# A nanobody against a strand-rich face of a *Clostridium botulinum* protein

The binder covered a surface of β-strands and adjoining loops, where a hydrophobic patch lay beside a strand bearing two consecutive lysines. This surface belonged to a *Clostridium botulinum* protein annotated as major sperm protein, of which the sequence used may be a single domain. All structures and binding effects described here were predicted by computation, and none was measured.

Target sequence: MFNYCCQYCAQYCKNFFGTVGGGTYIEIINKTHLPIYFIVQYTLDVRTFTKKTSVFGYGKSGKIQFSQGSKNVCFNVLDNSTTPPKLITNVTLPVTKRSCYNLMPTSGRPQLVEFSC

Starting nanobody: EVQLVESGGGVVQPGGSLRLSCAASGFTLSSYDMYWYRQAAGIERELIASIFDTGFTLYVKSVKGRFTISRDNSENTMYLQMNSLRAEDTGLYYCAKAPPWDDDDDDERDTDPDYWGQGTLVTVSS

Structure prediction before any mutation:
Amino acid sequence: MFNYCCQYCAQYCKNFFGTVGGGTYIEIINKTHLPIYFIVQYTLDVRTFTKKTSVFGYGKSGKIQFSQGSKNVCFNVLDNSTTPPKLITNVTLPVTKRSCYNLMPTSGRPQLVEFSC
Amino acid sequence: EVQLVESGGGVVQPGGSLRLSCAASGFTLSSYDMYWYRQAAGIERELIASIFDTGFTLYVKSVKGRFTISRDNSENTMYLQMNSLRAEDTGLYYCAKAPPWDDDDDDERDTDPDYWGQGTLVTVSS
Repeated sequence: MFNYCCQYCAQYCKNFFGTVGGGTYIEIINKTHLPIYFIVQYTLDVRTFTKKTSVFGYGKSGKIQFSQGSKNVCFNVLDNSTTPPKLITNVTLPVTKRSCYNLMPTSGRPQLVEFSC
Repeated sequence: EVQLVESGGGVVQPGGSLRLSCAASGFTLSSYDMYWYRQAAGIERELIASIFDTGFTLYVKSVKGRFTISRDNSENTMYLQMNSLRAEDTGLYYCAKAPPWDDDDDDERDTDPDYWGQGTLVTVSS
């Protein structure tokens, strides 16, 4: 007997794509020629967690998943062309939600531009 | 065997400074993300500062601008310089090590600690 069911139970519950209740993510698409990565910090209950991506280049993306129940979600985007890496930007989410960004080149420092996932 | 030994805690007046040390053995400190946590009485441990294997540092809002995490790779030691100390900074301070990972396997890394020190006590009181 399977404990997996969608709303219409056995007829429609053939898909094992687990929906982890309340999951969300931050995704950044790198539109710059810098090698970048980002670090997300968030609080779940009373504990602070940190996750980071691998380094990704132009035209690639990084994605970090975390619980929708998380609070104080912030992230730091880093330019990994130096040692230590340089901070490009820091963002604190006003509400915990699925968030997608393009990191865009400018005449100065790169800028994040949010878009609808 | 991995060991982390904190030192440098003590009693200090508000506005004062302390420097904590975390001597690491059994692993190369600069190969891992490393953390400082603190725990006030009756509260869960709180992450306050991180130094990543890349050398990037990150702080929670309550300590940013007052605390500085650093490391000396030749001494295999991590430090926490604490300035402008406040009564609410009182607690037991732990250093912690992230688990090993493989850069080729994932888009993201879990950085929850796998090893902890015994802690060093910081008391800020007048």

Residues were numbered sequentially along each chain, not by an antibody scheme. Each variant was made from, and compared with, the best design at that point, termed the parent sequence.

## CDR2 and the face of the sheet

The mutation T54N replaced a threonine that hydrogen-bonded to target Y37 and rested against target P85. Its predicted effect on binding was neutral, and the parent sequence was retained. The variant could not be placed reliably on the target, so it remained unclear whether asparagine, also small and polar, preserved these contacts.

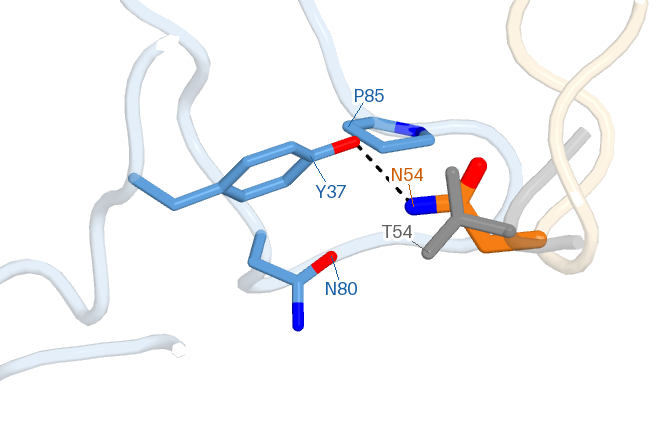
T54N beside target Y37, N80 and P85, with the old side chain in gray, the new one in orange and target residues in blue. Only one of the repeated predictions is pictured each time, with dashes for its possible hydrogen bonds; the description keeps to bonds found in a majority of the models.

L58T shortened a side chain that lay against target Q41. With this mutation, the binder likely ranked below the parent sequence. No dependable binding geometry emerged, but the β-branched, more polar threonine may have lacked the reach to cover this part of the sheet.

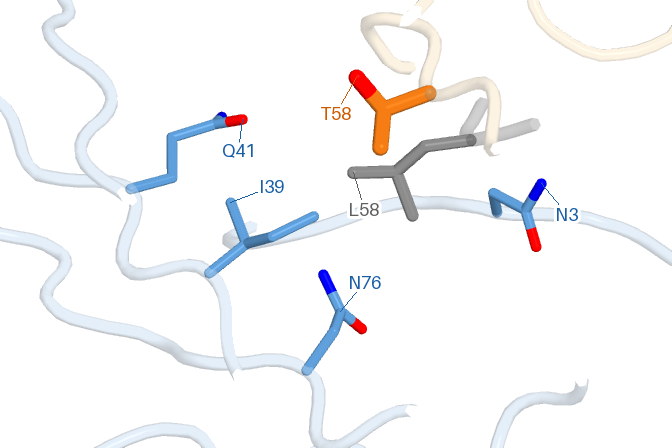
L58T with target N3, I39, Q41 and N76.

F52Y added a hydroxyl to the ring that contacted target I39, T50 and K52. The mutation likely disfavored complex formation. Its contacts were uncertain, although a hydroxyl could have been costly to bury against nonpolar atoms without a hydrogen-bonding partner.

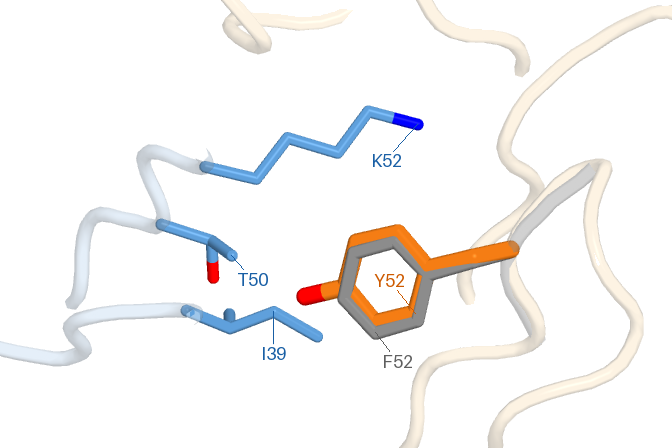
F52Y laid onto the parent's pose, with target I39, T50 and K52.

S50G removed a side chain that had no persistent contact with the target. Introduced into the binder, it compromised the predicted affinity. The complex was not modelled with confidence, and the contacts offered no explanation; glycine may have loosened the base of CDR2.

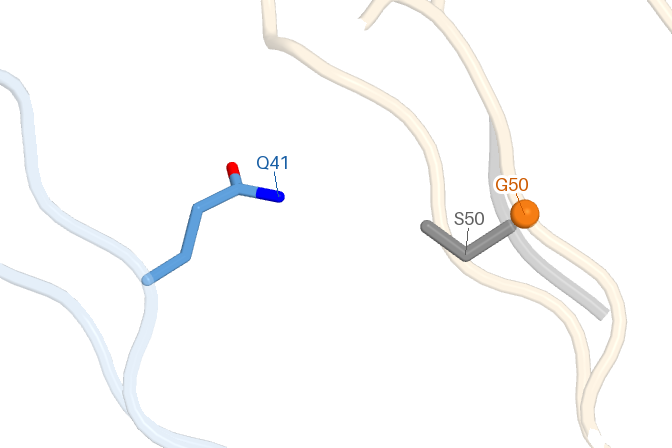
S50G near target Q41.

## Acidic loop residues and the central patch

In CDR3, D107I exchanged an aspartate without a stable target partner for a hydrophobic residue. The computed effect on binding was neutral, and the mutation was not kept. Isoleucine likewise found no lasting contact, suggesting that the aspartate's charge had contributed little.

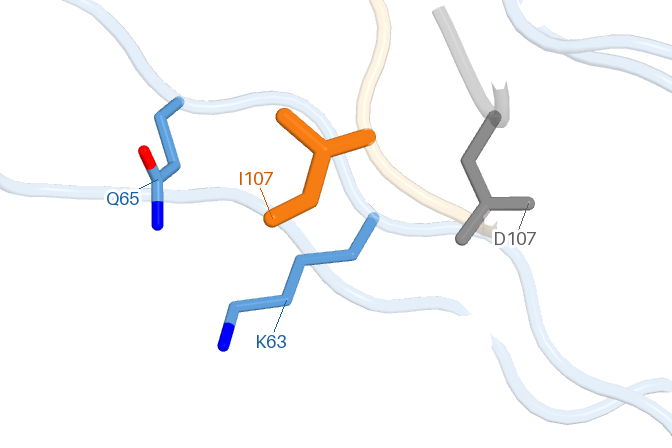
D107I with target K63 and Q65.

D53S removed a CDR2 carboxylate that formed a salt bridge with target K52. The resulting binder was predicted to rank below the parent sequence. Its placement was unresolved, but serine could not have offered the lysine a complementary charge, which plausibly accounted for the loss.

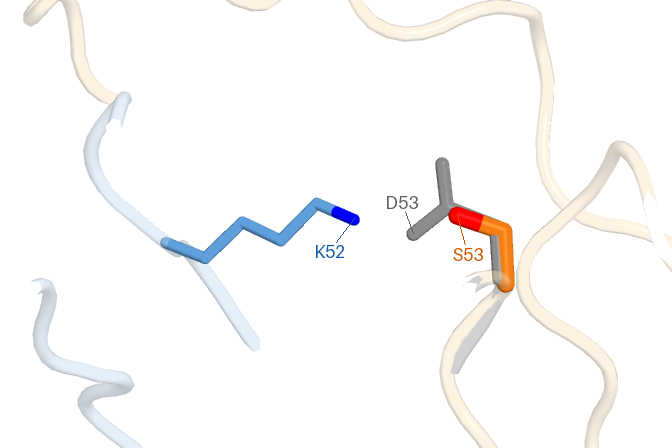
D53S superimposed on the parent's pose, with target K52.

T54W put a bulky indole in place of the threonine touching target Y37 and P85. This change likely disfavored association. No reliable structure supported an explanation, though the tolerance of asparagine here suggested that tryptophan was too large for the site.

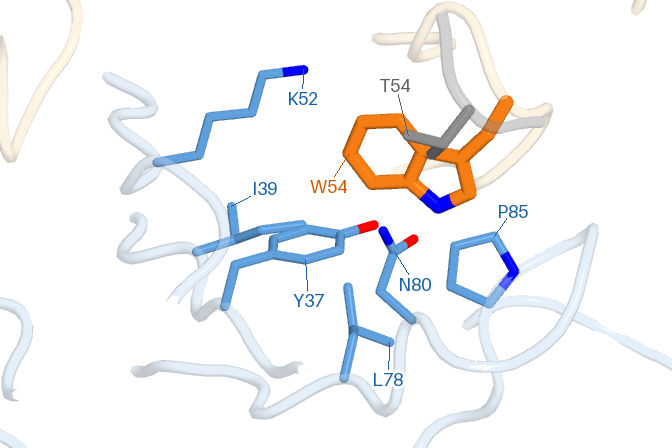
T54W among target Y37, I39, K52, L78, N80 and P85.

F52I substituted a branched aliphatic chain for the ring lying on target I39, T50 and K52. It gave a binder whose expected affinity was reduced. The new contacts could not be established. Together with F52Y, the result suggested that the site suited a flat, unsubstituted ring and that hydrophobicity alone was insufficient.

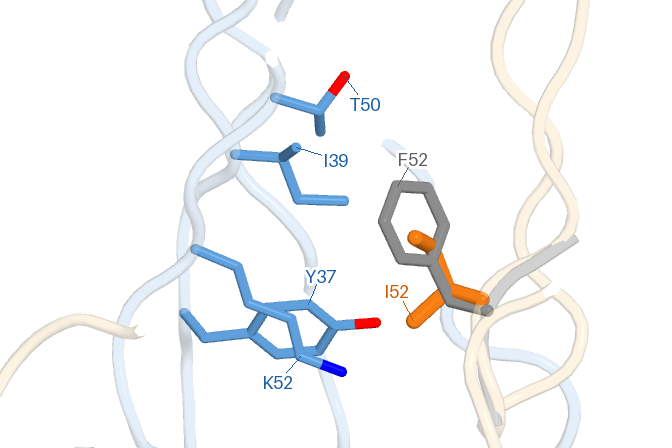
F52I with target Y37, I39, T50 and K52.

In CDR1, D33E lengthened the other aspartate paired with target K52. The modelled effect on binding was detrimental, leaving the starting nanobody as the parent sequence. The variant's orientation was uncertain, but because charge was conserved, the salt bridge may have depended on the shorter reach of aspartate.

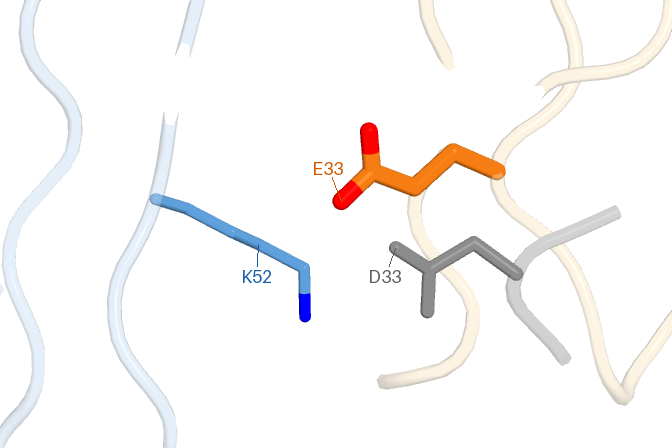
D33E beside target K52.

## CDR3 along the lysine-bearing strand

D107E added a methylene to the aspartate that lacked a consistent target contact. With D107E, the binder likely ranked far above the parent sequence, which it replaced. The backbone of E107 now hydrogen-bonded to that of target S54, and binder T111 gained a similar bond with target T50. CDR3 thus appeared to pair more fully with the target strand. Since isoleucine had not done this, a longer, unbranched side chain may have favored the necessary extended conformation, although backbone contacts alone could not explain the preference.

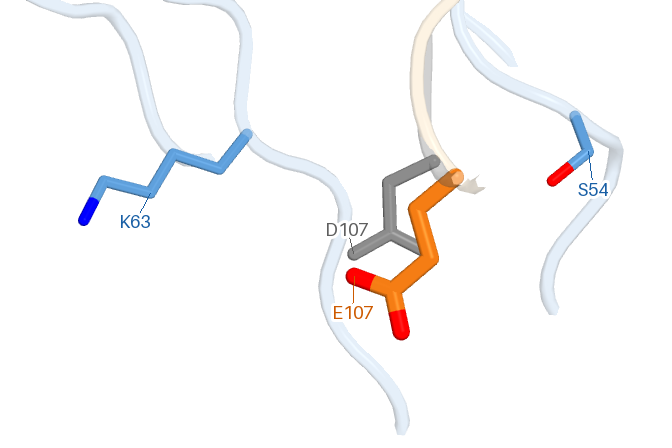
D107E with target S54 and K63.

D112T altered a residue that had formed a salt bridge with target R47 in the starting design but now lay against target F49. The mutation was predicted to favor complex formation strongly and was carried forward. T112 kept the F49 contact and hydrogen-bonded to the backbone of target T50 through both its main chain and its side chain. Binder F56, L58 and D110 also gained contacts with target P85, N76 and K51, respectively. Threonine favors β-structure and, unlike aspartate, has a side chain that donates a hydrogen bond, so it probably extended the strand pairing.

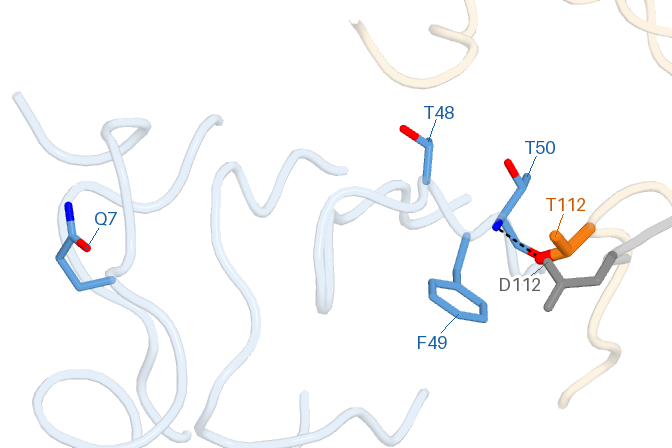
D112T with target Q7, T48, F49 and T50.

D110N neutralized the aspartate resting against target K51. Introduced into the binder, it severely compromised the computed affinity. The nanobody shifted, bringing N110 against target F49. Binder D33 and D53 lost their salt bridges to target K52, and binder T54 lost its bond to target Y37. New contacts, including one between binder framework Y37 and target T48, evidently did not compensate. A negative charge near the lysine may have helped hold CDR3 in register, even without a direct salt bridge.

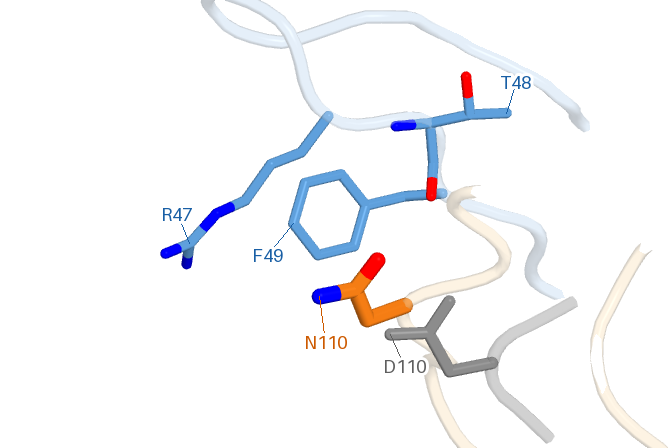
D110N with target R47, T48 and F49, the parent laid onto the variant's pose.

## The hydrophobic patch and its borders

F56L replaced the CDR2 ring that contacted target I39, L78, P85 and L87. Its predicted effect on binding was strongly detrimental. Leucine reached only L78 of this group, and the binder moved, losing the D33 and D53 salt bridges and the contact between its E44 and target V46. The breadth of phenylalanine was probably needed to span the patch and fix the orientation.

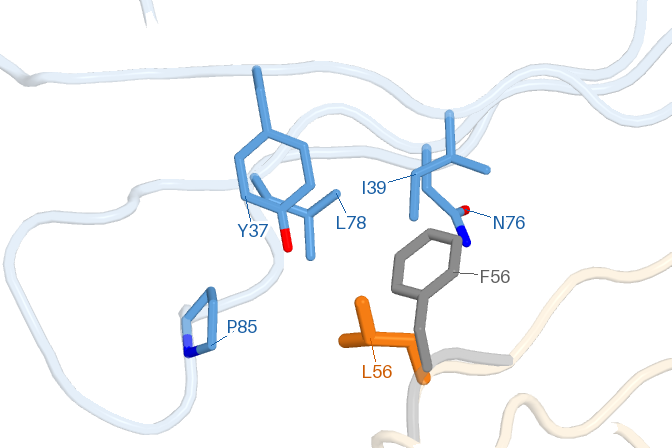
F56L with target Y37, I39, N76, L78 and P85, the parent superimposed on the variant's pose.

Another variant combined F56L, at the same patch, with T111D, at a threonine that paired with the backbone of target T50 and touched target K52. This binder likely ranked far below the parent sequence. In a displaced complex, L56 touched target L78 and L87, while D111 paired with the backbone of target T48 and hydrogen-bonded to target Q41 and T50. The salt bridges to target K52 were again lost. The new bonds therefore seemed to reflect a slipped strand register, although the separate effect of T111D was unknown.

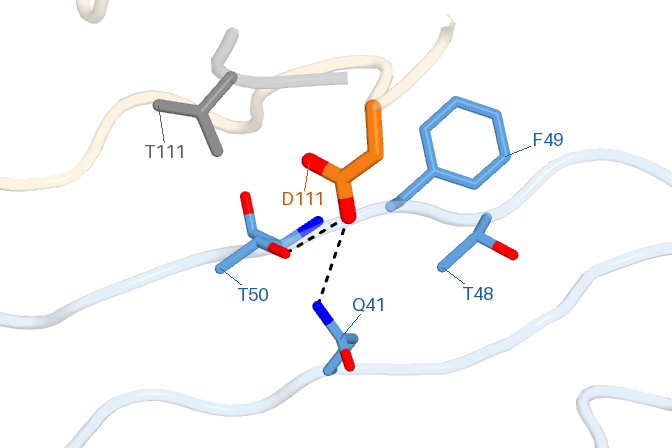
T111D with target Q41, T48, F49 and T50, the parent laid onto the variant's pose.

T54D and R109Y were introduced together. Binder T54 contacted target Y37 and P85, whereas binder R109 paired with the backbone of target K52 and hydrogen-bonded to target S54. The pair likely favored complex formation, and both mutations entered the parent sequence. D54 retained the threonine's contacts, while Y109 kept the backbone bond and lay along target K52, T53 and S54, without the hydrogen bond to the serine. Broader packing may have helped, as may a more negative charge near the lysines, but neither mutation could be credited alone.

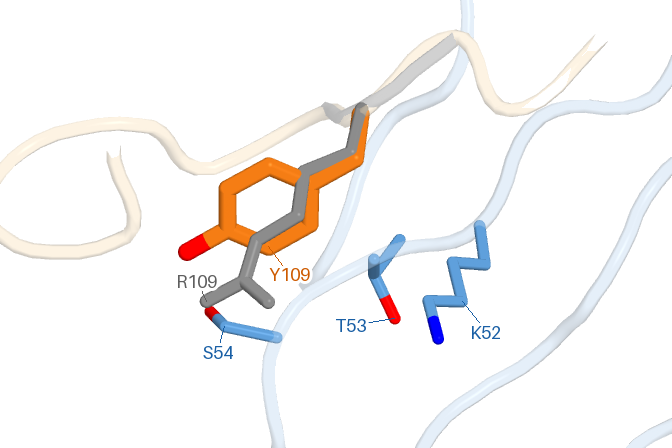
R109Y with target K52, T53 and S54.

## CDR3 opposite target T50

T112D restored aspartate where threonine touched target F49 and bonded to the backbone of target T50. The reversion gave a binder whose predicted affinity was greatly reduced. D112 kept only the F49 contact. Binder Y35 and Y109 lost contact with target T50 and S54, respectively, although binder W101 gained one with target K52. This supported the inference that threonine secured this end of the paired strand.

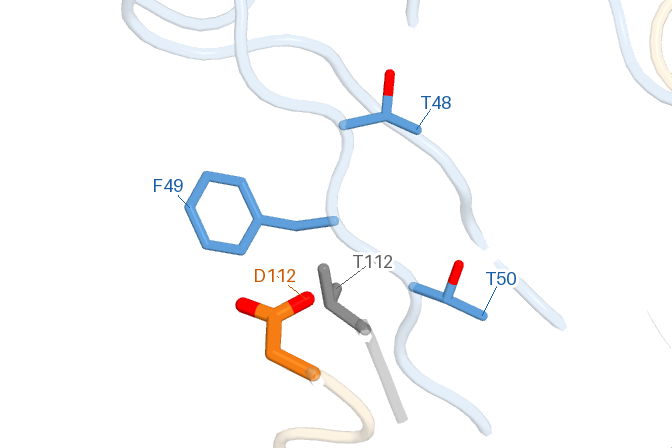
T112D with target T48, F49 and T50.

T111L enlarged the neighboring residue, which paired with the backbone of target T50 and leaned on target K52. The expected effect on binding was strongly detrimental. Yet L111 preserved both interactions and added packing against target T50, and binder W101 again met target K52. The contacts did not explain the loss; threonine's greater preference for β-structure was one possible reason.

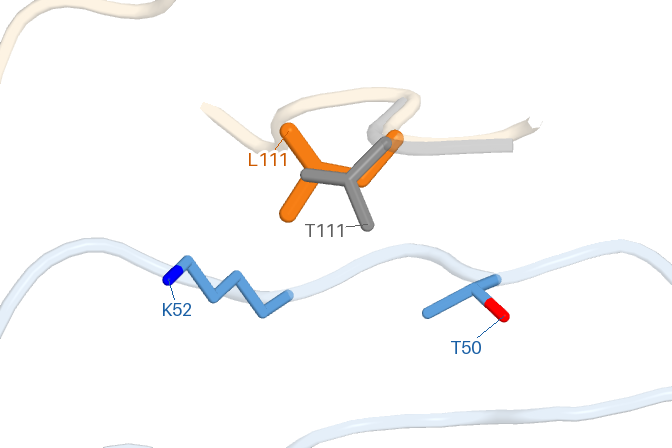
T111L with target T50 and K52.

## The interface as a whole

The best design carried T54D, D107E, R109Y and D112T. It was predicted to bind far better than the starting nanobody, and its interface was modelled with confidence.

Final sequence: EVQLVESGGGVVQPGGSLRLSCAASGFTLSSYDMYWYRQAAGIERELIASIFDDGFTLYVKSVKGRFTISRDNSENTMYLQMNSLRAEDTGLYYCAKAPPWDDDDDEEYDTTPDYWGQGTLVTVSS

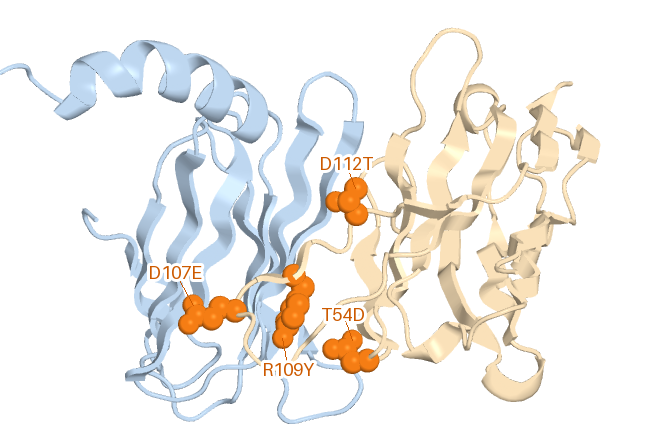
The whole final complex, with the target in pale blue, the binder in pale orange and side chains differing from the start as orange spheres.

The predictions favored a binder whose CDR3 paired, backbone to backbone, with target residues T50 to S54. The largest gains came from glutamate at binder position 107 and threonine at 112, while aspartate at 110 and threonine at 111 were best retained. Tyrosine at 109 was favored in combination with aspartate at 54. Around this segment, binder D33 and D53 met the charge of target K52, and binder E108, which was never varied, met that of target K51. On the hydrophobic patch, the models preferred phenylalanine at binder positions 52 and 56, supported by leucine at 58 and serine at 50.

The predictions argued against neutralizing binder D53 or D110, lengthening D33, shortening L58, replacing either phenylalanine with an aliphatic residue, or placing glycine at 50, tyrosine at 52, tryptophan at 54 or leucine at 111. Additional contacts were not sufficient in themselves: the favored designs kept the strand pairing, the salt bridges to target K52 and the aromatic cover of the patch together.